# Reading an antibody interface on a bacterial pyrophosphokinase

## The starting design and how it sat

The starting design was an antibody Fv, a pair of heavy and light variable domains, set against 2-amino-4-hydroxy-6-hydroxymethyldihydropteridine pyrophosphokinase from Bacteroidales. All structures and effects on binding were predicted by computer, not measured.

Target sequence: MIPEPQPVRVYLILGSNMGNRRRNLSTAVSLLVTQLAPWLFSDVRESEVLETEPWGMAPGSEPFLNQAISFETTVPPEPLLEVCKWVEQKLGRIAHEPEYDSEGRRIYRPRTIDIDIVLYGDRHVDTPALKIPHPQIEERDYAKRLLKQILY

Starting design: VH: QVQLPESGPRLVKPSETLSLTCSVSGESLKGKLEYFTWIRQHPGKGLEWIGNILTLGVTKYSPSLKTRLTISIDTSKNQFYLRLNSATAADTAVYYCARNALLDEDSDKPLNAMDVWGQGTTVTVSS VL: DIVMTQSPLSLPVTPGEPASISCRSSQSLQNRYGKKQLDWYLQKPGQSPQLLIYLASNRFSGVPDRFSGSGSGTYFTLKISRVEAEDVGVYYCMQNLRAPYTFGQGTKVEIK

The two are predicted to dock like this:
Amino acid sequence: MIPEPQPVRVYLILGSNMGNRRRNLSTAVSLLVTQLAPWLFSDVRESEVLETEPWGMAPGSEPFLNQAISFETTVPPEPLLEVCKWVEQKLGRIAHEPEYDSEGRRIYRPRTIDIDIVLYGDRHVDTPALKIPHPQIEERDYAKRLLKQILY
Amino acid sequence: QVQLPESGPRLVKPSETLSLTCSVSGESLKGKLEYFTWIRQHPGKGLEWIGNILTLGVTKYSPSLKTRLTISIDTSKNQFYLRLNSATAADTAVYYCARNALLDEDSDKPLNAMDVWGQGTTVTVSS
Amino acid sequence: DIVMTQSPLSLPVTPGEPASISCRSSQSLQNRYGKKQLDWYLQKPGQSPQLLIYLASNRFSGVPDRFSGSGSGTYFTLKISRVEAEDVGVYYCMQNLRAPYTFGQGTKVEIK
């Protein structure tokens, strides 16, 4: 008999800059909760929704609405990433091959929803597919602000 | 069209292991989020949840069975498995595997309910 | 464990008449987002169960509109506005809020 894994508190940041952005955020949370329900050991904590500018996006892109959430789960980081990717795909994320301009810079397209795993308890994960803590937390003032609202 | 035939021995002796296979046809398990459930139905009785499996092998077991229960997946064979050790007569039942629908494609509403069921396989635990 | 109690356990019906089945849970089935984690299944004679209603009131794809679900908290109802011969079988409610996920005892609907 294998001991049951202990729940770990995980933190996600969700972003949307296409369509009904608030509905996309709430629908993404609903999909996550629905899929993870057997392995959720807490209520979901939600930050406020914060609007940010769409740097690096195609001209005319809508601003992002961003929200942080947290919950306790026994789902390991890699399966959790697969759930996040599934939610992104179902909410109409357009899967594009990376596009580059004439100067070699990456062109980003609008997304219905973008879900990043930013913290997984105290664990560090460093694989080609997944880096936790998320490397862009230090570069995103809005991310630090949102996480601070739900860390307690 | 997705189908979930169950297979395995129809007769299991007490104290032996009950082993069942759910074969998935009509979709590939590789590269997809998949959510499956094992359910059983005792003779003349209602339905009992056994456990779930999410793709990549994340499981949740019924507390009453978990000390004897293993649910597993082999994506290369497109199969899920149920293993219940130390079988007793109380394990005699029809066993179903089912796929959980995670989104109602007609209404875009999230759900987690079993929309595709196998035909069921009867297992008798008897000496 | 959340106990699910159905009533009646046996429901003889005449085709064309309405039918109603209740399902009571020992705890509220609403999650923090207000979703009612109660599903209804029908098991026709000799068949595997099939999904009818999810989240208390949503008809699953392909389910005839004579089936409707309602309720909240700890009390839920499945209604068939006009029973047809093909509607015979055993109806189960199931809570999907908290493991172990549990079914009601079943309601056998049969033609008089």
């Amino acid at each position: 008999m294998i001991p049951e894994p202990q729940p770990v508190r995980v933190y996600l940041i969700l972003g949307s800059n296409m369509g009904n952005r608030r509905r996309n955020l709430s629908t993404a949370v609903s999909l996550l909760v629905t899929q993870l329900a057997p392995w959720l050991f807490s209520d979901v904590r939600e930050s406020e929704v914060l609007e940010t500018e769409p740097w690096g996006m195609a001209p005319g892109s809508e601003p992002f609405l961003n929200q942080a959430i947290s919950f306790e789960t026994t789902v390991p980081p890699e399966p959790l990433l697969e759930v996040c990717k599934w939610v992104e795909q179902k909410l109409g994320r357009i899967a594009h091959e990376p596009e580059y301009d004439s100067e070699g810079r990456r062109i980003y397209r609008p997304r219905t929803i973008d879900i990043d795993i930013v913290l997984y308890g105290d664990r560090h994960v460093d694989t080609p597919a997944l880096k936790i803590p998320h490397p862009q937390i230090e570069e995103r003032d809005y991310a630090k602000r949102l996480l601070k609202q739900i860390l307690y | 069209q997705v189908q979930l035939p169950e297979s395995g021995p129809r007769l299991v002796k007490p104290s032996e292991t009950l082993s069942l296979t759910c074969s998935v046809s009509g979709e590939s398990l590789k590269g997809k989020l998949e959510y499956f459930t094992w359910i059983r139905q005792h003779p003349g009785k209602g339905l009992e949840w056994i456990g779930n499996i999410l793709t990549l092998g994340v499981t949740k077991y019924s507390p009453s069975l978990k000390t004897r229960l293993t649910i597993s997946i082999d994506t290369s064979k497109n199969q899920f498995y149920l293993r219940l050790n130390s079988a007793t007569a109380a394990d005699t039942a029809v066993y179903y595997c089912a796929r959980n629908a995670l989104l109602d494609e007609d209404s875009d509403k999230p759900l987690n309910a079993m929309d595709v069921w196998g035909q069921g396989t009867t297992v008798t635990v008897s000496s | 464990d959340i106990v699910m109690t159905q009533s009646p356990l046996s429901l003889p019906v005449t085709p064309g008449e309405p039918a109603s089945i209740s399902c009571r849970s020992s705890q509220s089935l609403q999650n923090r987002y207000g979703k009612k984690q109660l599903d209804w299944y029908l098991q026709k004679p000799g068949q595997s169960p099939q999904l009818l209603i999810y989240l208390a009131s949503n008809r699953f794809s392909g389910v005839p509109d004579r089936f409707s679900g309602s309720g909240s908290g700890t009390y839920f109802t499945l209604k068939i506005s006009r029973v047809e011969a093909e509607d015979v079988g055993v109806y189960y409610c199931m809570q999907n809020l908290r493991a172990p996920y549990t079914f009601g005892q079943g309601t056998k609907v049969e033609i008089k």

Residues are numbered sequentially along each chain rather than by an antibody scheme. Those marked heavy or light belong to the binder.

The heavy chain supplied most of the interface. Heavy Tyr35, Leu54, Val58 and Lys60 gathered around Trp39 in a target loop, while heavy Leu33, Leu102 and Leu103 lay against Trp86 on a target helix. Heavy Glu105 and Lys66 formed salt bridges with target Lys90 and Glu4, respectively. Light Arg32 and Tyr33 reached the target stretch from Asp43 to Glu46.

Each design was compared with the baseline, meaning the best design up to that point.

## The heavy CDR3 loop

Design 1 changed heavy Leu111 to Gln and was a much poorer predicted binder. The leucine had only grazed target Thr34 and Gln35, and with glutamine the complex could not be modelled reliably. Such slight contacts did not explain so large a loss.

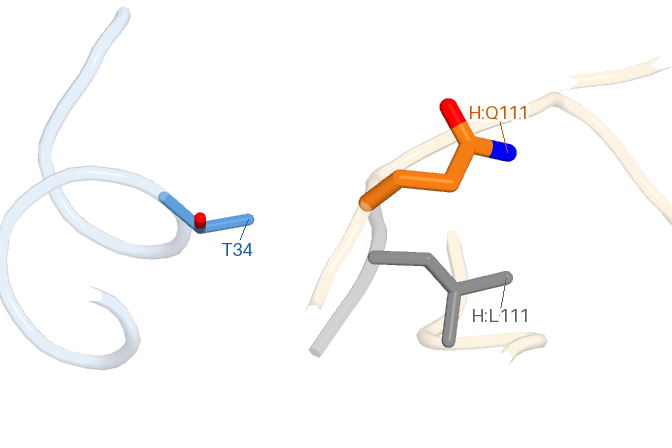
Heavy Leu111 to Gln beside target Thr34, with the old side chain in gray, the new one in orange and the target in blue. These views use one predicted model apiece and draw its polar contacts as dashes; a bond that most other predictions lack is treated as absent in the text.

In design 2, heavy Asp108 to Glu was predicted to diminish binding sharply. The aspartate had no lasting contact with the target, and the mutant gave no dependable binding arrangement. Glutamate keeps the charge and adds just one methylene, so the cause was unclear. The baseline remained the starting design.

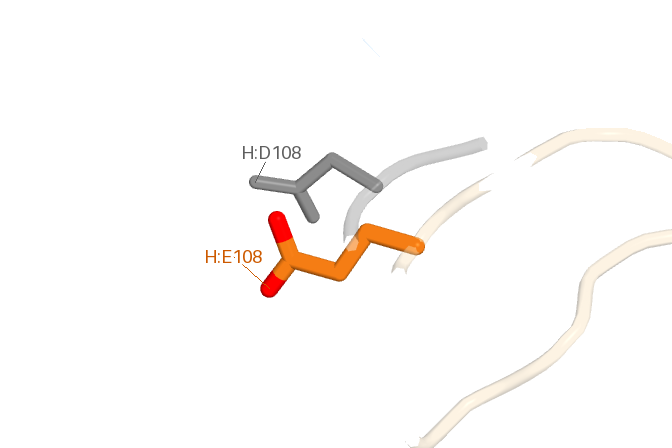
Heavy Asp108 to Glu, with no target residue near enough to be drawn.

Mutating heavy Leu103 to Met in design 3 was expected to reduce affinity. Leucine had rested against target Trp86 and Lys90. Methionine kept Lys90 but exchanged Trp86 for target Leu31, and a new salt bridge between light Arg32 and target Glu46 did not compensate. The branched leucine may have fitted the tryptophan better than a slender, flexible chain did.

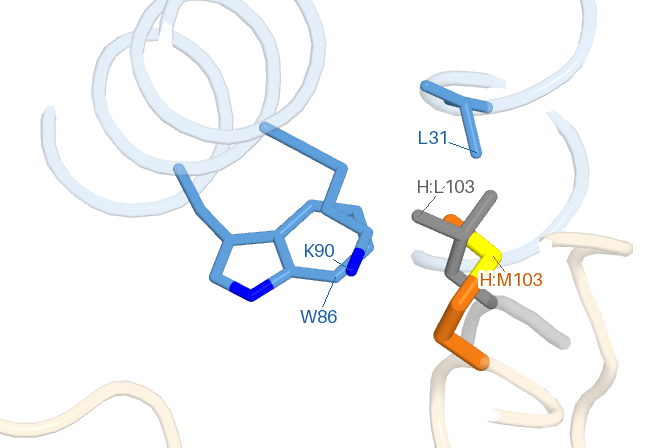
Heavy Leu103 to Met among target Leu31, Trp86 and Lys90.

Design 4, heavy Leu102 to Asp, was expected to be a far weaker binder. Leucine had lain against target Gln35 and Trp86, whereas the aspartate variant had no trustworthy placement. Burying a carboxylate beside an aromatic ring costs it its surrounding water, a plausible reason for the loss.

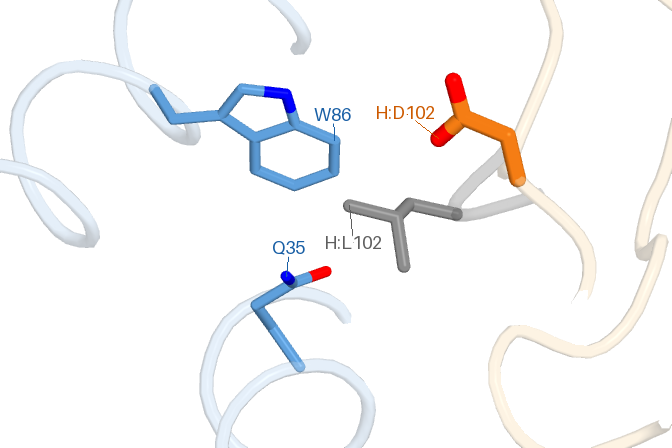
Heavy Leu102 to Asp next to target Gln35 and Trp86.

## The target loop and neighbouring helices

Design 5 paired heavy Tyr35 to Leu with light Arg32 to Lys, and predicted binding was essentially unchanged. The leucine retained target Trp39 but gave up the tyrosine's contacts with target Gln35 and Pro38. The lysine still touched target Asp43 and hydrogen-bonded to the Val44 backbone, though it no longer nestled against Val44. Either mutation could have masked an effect of the other, and neither was kept.

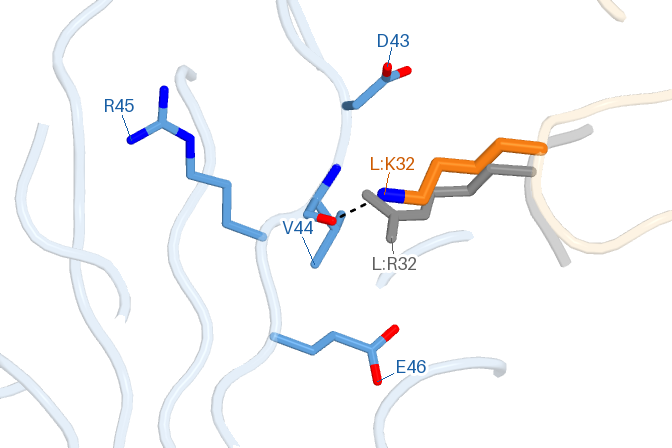
Light Arg32 to Lys alongside target Asp43, Val44, Arg45 and Glu46.

With heavy Lys60 changed to Arg, design 6 was a poorer predicted binder. This CDR2 lysine had hydrogen-bonded to the backbone of target Pro38 and leaned on both Pro38 and Trp39. Arginine can offer similar chemistry, but in this background the model did not settle on a clear complex, leaving the loss unexplained.

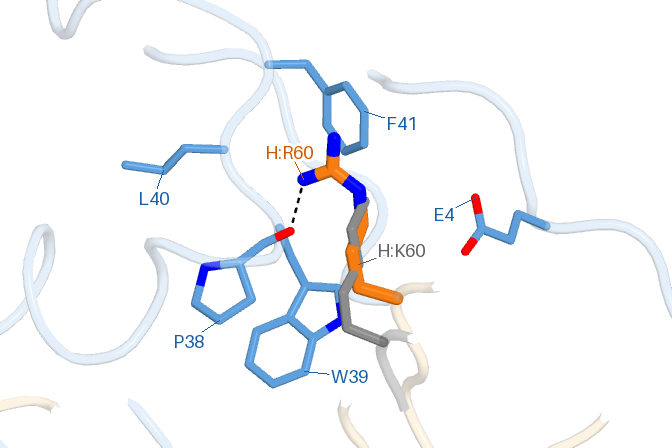
Heavy Lys60 to Arg near target Glu4, Pro38, Trp39 and Phe41.

Light Tyr101 to Leu, in design 7, was predicted to diminish binding. The CDR3 tyrosine had sat against target Pro38, and the mutant's position on the target was uncertain. Aromatic faces pair well with proline rings, an interaction that leucine probably could not reproduce.

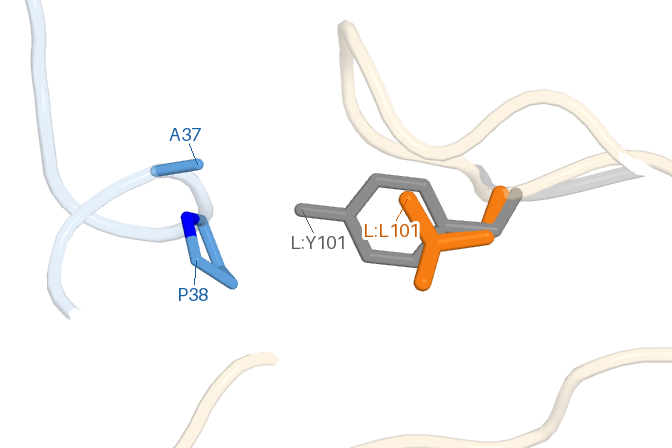
Light Tyr101 to Leu beside target Ala37 and Pro38.

Design 8 replaced heavy Leu102 with Thr and was expected to reduce affinity greatly. As with aspartate, no reliable complex emerged to replace the leucine's contacts with target Gln35 and Trp86. Threonine is neutral, so charge alone could not account for both results. Both replacements are shorter and more polar, suggesting a need for hydrophobic bulk here.

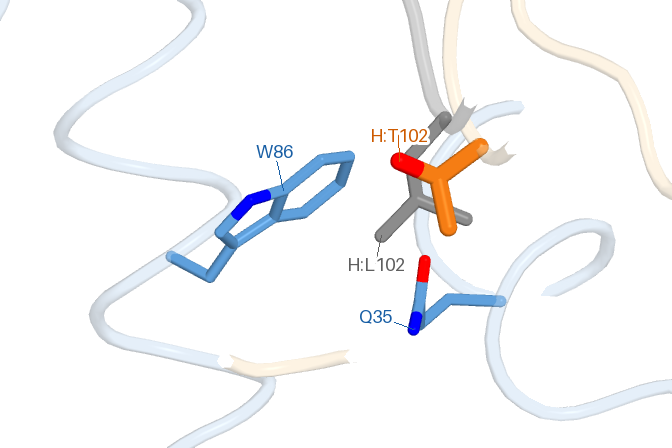
Heavy Leu102 to Thr facing target Gln35 and Trp86.

Design 9 combined heavy Tyr35 to Asn with heavy Thr59 to Ile and was expected to be a weaker binder. The tyrosine had covered target Gln35, Pro38 and Trp39, and the threonine had made a backbone hydrogen bond with Trp39. The double mutant could not be placed with confidence. Losing the aromatic ring was a plausible cause, but its effect could not be separated from that of the isoleucine. The starting design still served as the baseline.

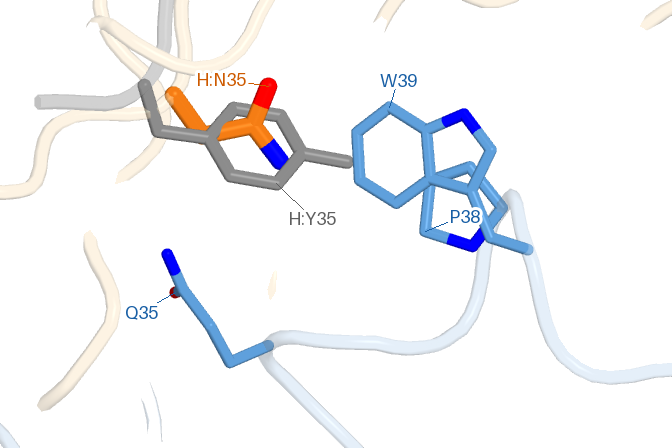
Heavy Tyr35 to Asn near target Gln35, Pro38 and Trp39.

## Heavy CDR3 along the Thr34 helix

In design 10, heavy Asn112 to Val was predicted to boost binding. Asparagine had hydrogen-bonded to the backbone of target Thr34, while valine made nonpolar contact with that residue. Backbone hydrogen bonds appeared between heavy Pro110 and target Thr34, and between heavy Leu33 and target Gln35, which Leu33 now also lay against.

Meanwhile heavy Leu102 lost target Gln35, heavy Leu103 lost target Lys90, and light Tyr33 lost target Val29. A compact hydrophobic side chain seemed to let the loops settle more favorably against the helix. This design became the baseline.

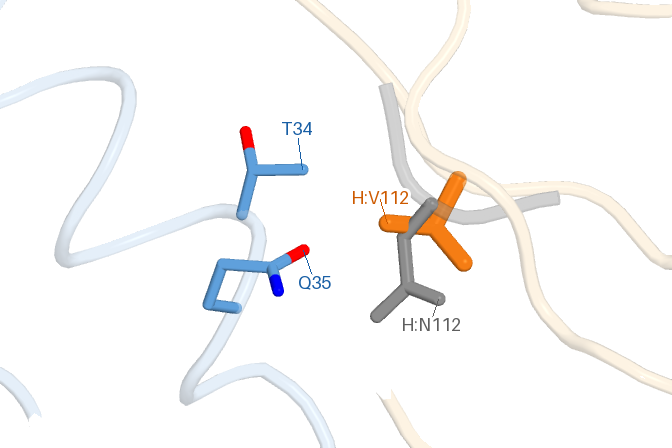
Heavy Asn112 to Val beside target Thr34 and Gln35.

Design 11 added heavy Leu111 to His and was a better predicted binder. Histidine, like leucine, merely brushed target Thr34. The contact gained lay elsewhere, a hydrogen bond from light Tyr33 to target Glu46 that had also been seen in the starting design. Any benefit was probably indirect, and His111 joined Val112 in the baseline.

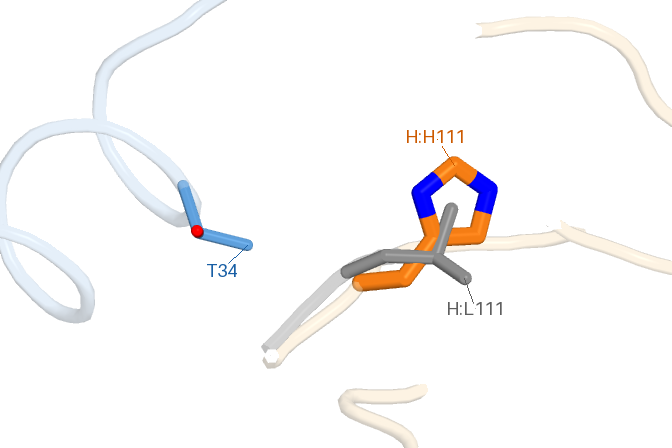
Heavy Leu111 to His next to target Thr34.

Heavy Asp108 to Tyr and light Arg32 to Lys, together in design 12, left expected affinity about where it was. The aspartate had only skimmed target Ser30, whereas tyrosine reached target Arg23, Thr27 and Ile94. The lysine kept the hydrogen bond to the target Val44 backbone but lost the arginine's close fit against that residue. Light Tyr101 gained contact with target Pro38, and light Tyr33 lost target Val33. Reaching new surface brought no net predicted gain, and the baseline stood.

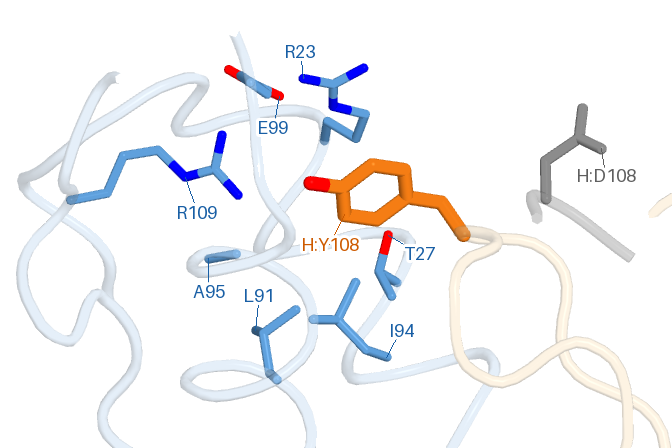
Heavy Asp108 to Tyr, with target residues including Arg23, Thr27 and Ile94.

## The Trp39 patch and the Thr34 helix

Design 13 changed heavy Val58 to Pro and heavy His111 to Gln, and was expected to be a stronger binder. Proline kept the valine's contacts with target Trp39 and Val75 but not Pro79, while glutamine stayed at the fringe of target Thr34. Heavy Asn52 came against Trp39 as heavy Lys60 lost touch with it.

Proline may have stiffened CDR2 in a useful shape, although neither mutation could be credited alone. Both entered the baseline. Gln111, so costly in design 1, was evidently acceptable among these altered neighbours.

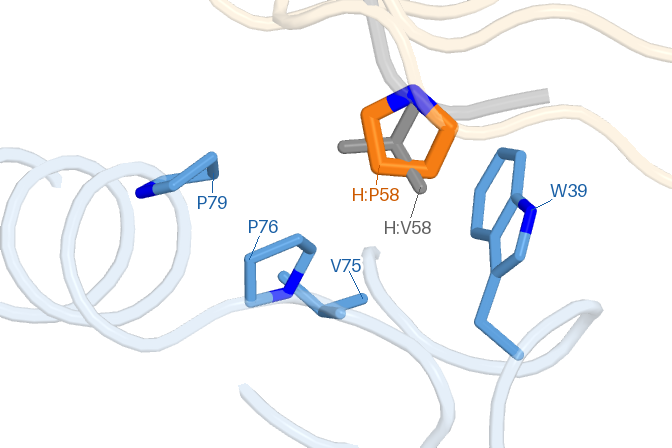
Heavy Val58 to Pro among target Trp39, Val75, Pro76 and Pro79.

Heavy Tyr35 to Leu, on its own in design 14, was expected to reduce affinity. Leucine again held target Trp39 but not Pro38. Heavy Pro58 gained target Pro79, but heavy Asn52 lost Trp39, heavy Val112 lost target Thr34, and heavy Leu33 lost its backbone hydrogen bond with target Gln35. The broad ring appeared to support its neighbours on this baseline. In design 5, the different background or the accompanying light mutation may have hidden that cost.

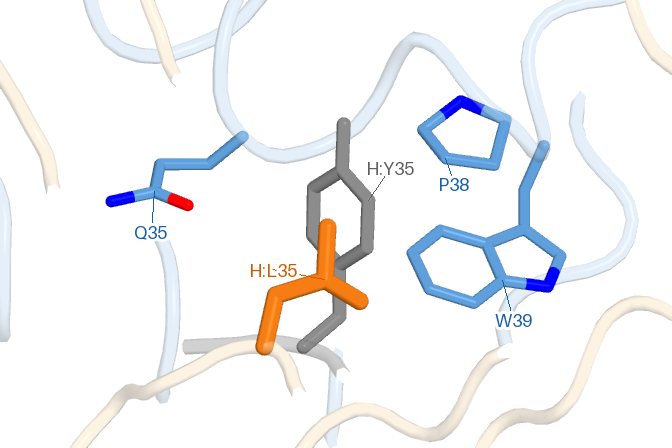
Heavy Tyr35 to Leu facing target Gln35, Pro38 and Trp39.

Design 15, carrying heavy Val112 to Thr and light Gln37 to Leu, was a far poorer predicted binder. Threonine made only glancing contact with target Thr34, where valine had fitted closely. Neither residue at light position 37 engaged the target consistently. Light Arg32 lost target Asp43, while light Tyr33 regained target Val29. Swapping a valine methyl for a hydroxyl may have spoiled a nonpolar contact, but an indirect effect of the light mutation could not be excluded. Both were discarded.

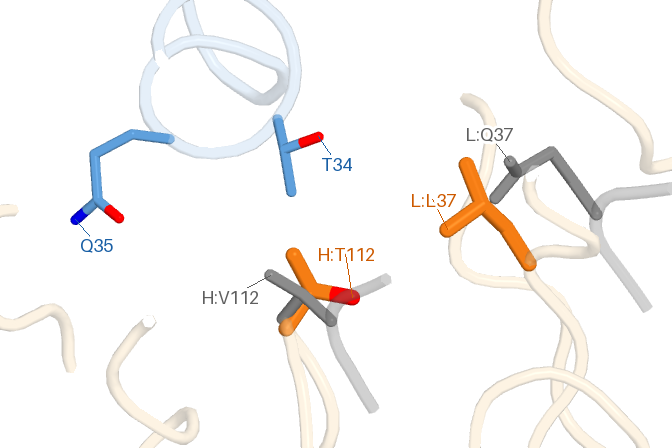
Heavy Val112 to Thr and light Gln37 to Leu, shown with target Thr34 and Gln35.

In design 16, heavy Lys60 to Arg was predicted to boost binding. Arginine preserved the lysine's contact and backbone hydrogen bond with target Pro38, and extended to target Trp39 and Phe41. Heavy Asn52 also picked up Pro38. A flat guanidinium group suits aromatic neighbours, yet the same mutation had been unfavorable in design 6. The intervening changes, perhaps nearby heavy Pro58, may have positioned it better. Arg60 was carried into the baseline.

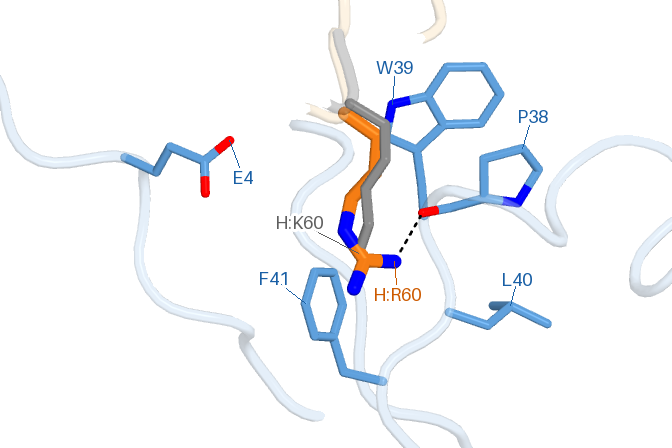
Heavy Lys60 to Arg with target Glu4, Pro38, Trp39 and Phe41.

Design 17 changed heavy Pro58 to Ala and heavy Arg60 to Gly, and was expected to be a much weaker binder. Alanine kept target Trp39 but lost Val75. Glycine scarcely reached Trp39 and gave up the arginine's hold on target Pro38 and Phe41. Heavy Asn52 lost Trp39 and heavy Leu33 drew back from target Gln35, although light Arg32 gained a salt bridge with target Glu46. Together the smaller residues probably left the patch poorly covered and CDR2 more flexible.

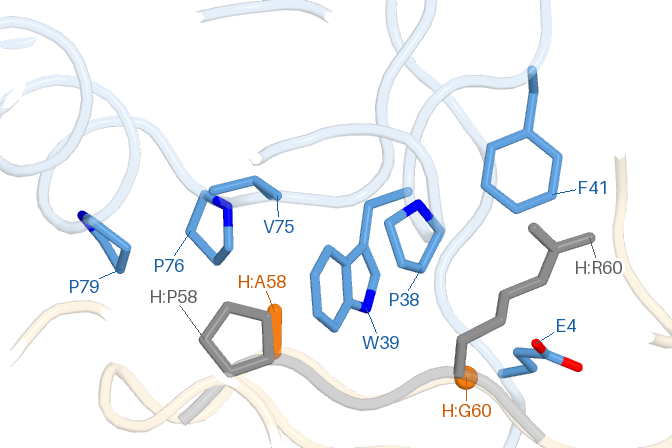
Heavy Pro58 to Ala and Arg60 to Gly near target Pro38, Trp39, Phe41 and Val75.

## The complete interface

Design 16 was the best overall and a far better predicted binder than the starting design, with a confidently modelled interface. It carried heavy Val58 to Pro, Lys60 to Arg, Leu111 to Gln and Asn112 to Val, with the light chain unchanged.

Final design: VH: QVQLPESGPRLVKPSETLSLTCSVSGESLKGKLEYFTWIRQHPGKGLEWIGNILTLGPTRYSPSLKTRLTISIDTSKNQFYLRLNSATAADTAVYYCARNALLDEDSDKPQVAMDVWGQGTTVTVSS VL: DIVMTQSPLSLPVTPGEPASISCRSSQSLQNRYGKKQLDWYLQKPGQSPQLLIYLASNRFSGVPDRFSGSGSGTYFTLKISRVEAEDVGVYYCMQNLRAPYTFGQGTKVEIK

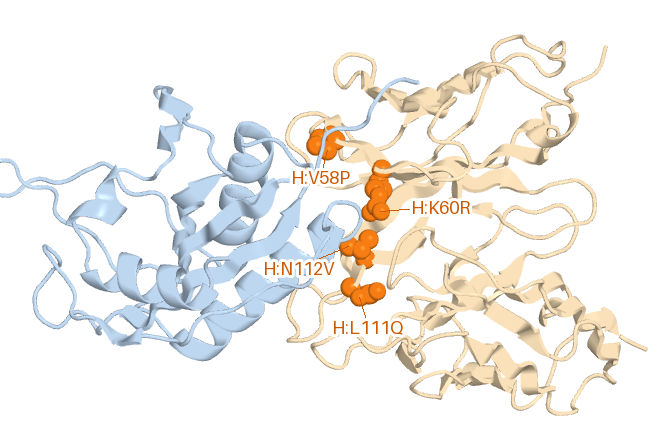
The whole final complex, with the target in pale blue, the binder in pale orange and side chains that differ from the start as orange spheres.

The predictions favored broad coverage of target Pro38 and Trp39, with aromatic rings at heavy 35 and light 101. In the final background they also favored arginine at heavy 60, reaching target Phe41, alongside proline at heavy 58. Along the target helices they preferred leucine at heavy 102 and 103, near Trp86, and a compact nonpolar valine at heavy 112 against Thr34. Salt bridges from heavy Lys66, heavy Glu105 and light Arg32 to target Glu4, Lys90 and Asp43, respectively, bordered this core, though their individual value was not established.

The models argued against short polar residues at heavy 102, glutamate at heavy 108, loss of the aromatic rings near target Pro38, and shrinking heavy 58 and 60 together. At heavy 60 and 111, the predicted value of a side chain depended on the rest of the design, so those choices were best judged together with their neighbours.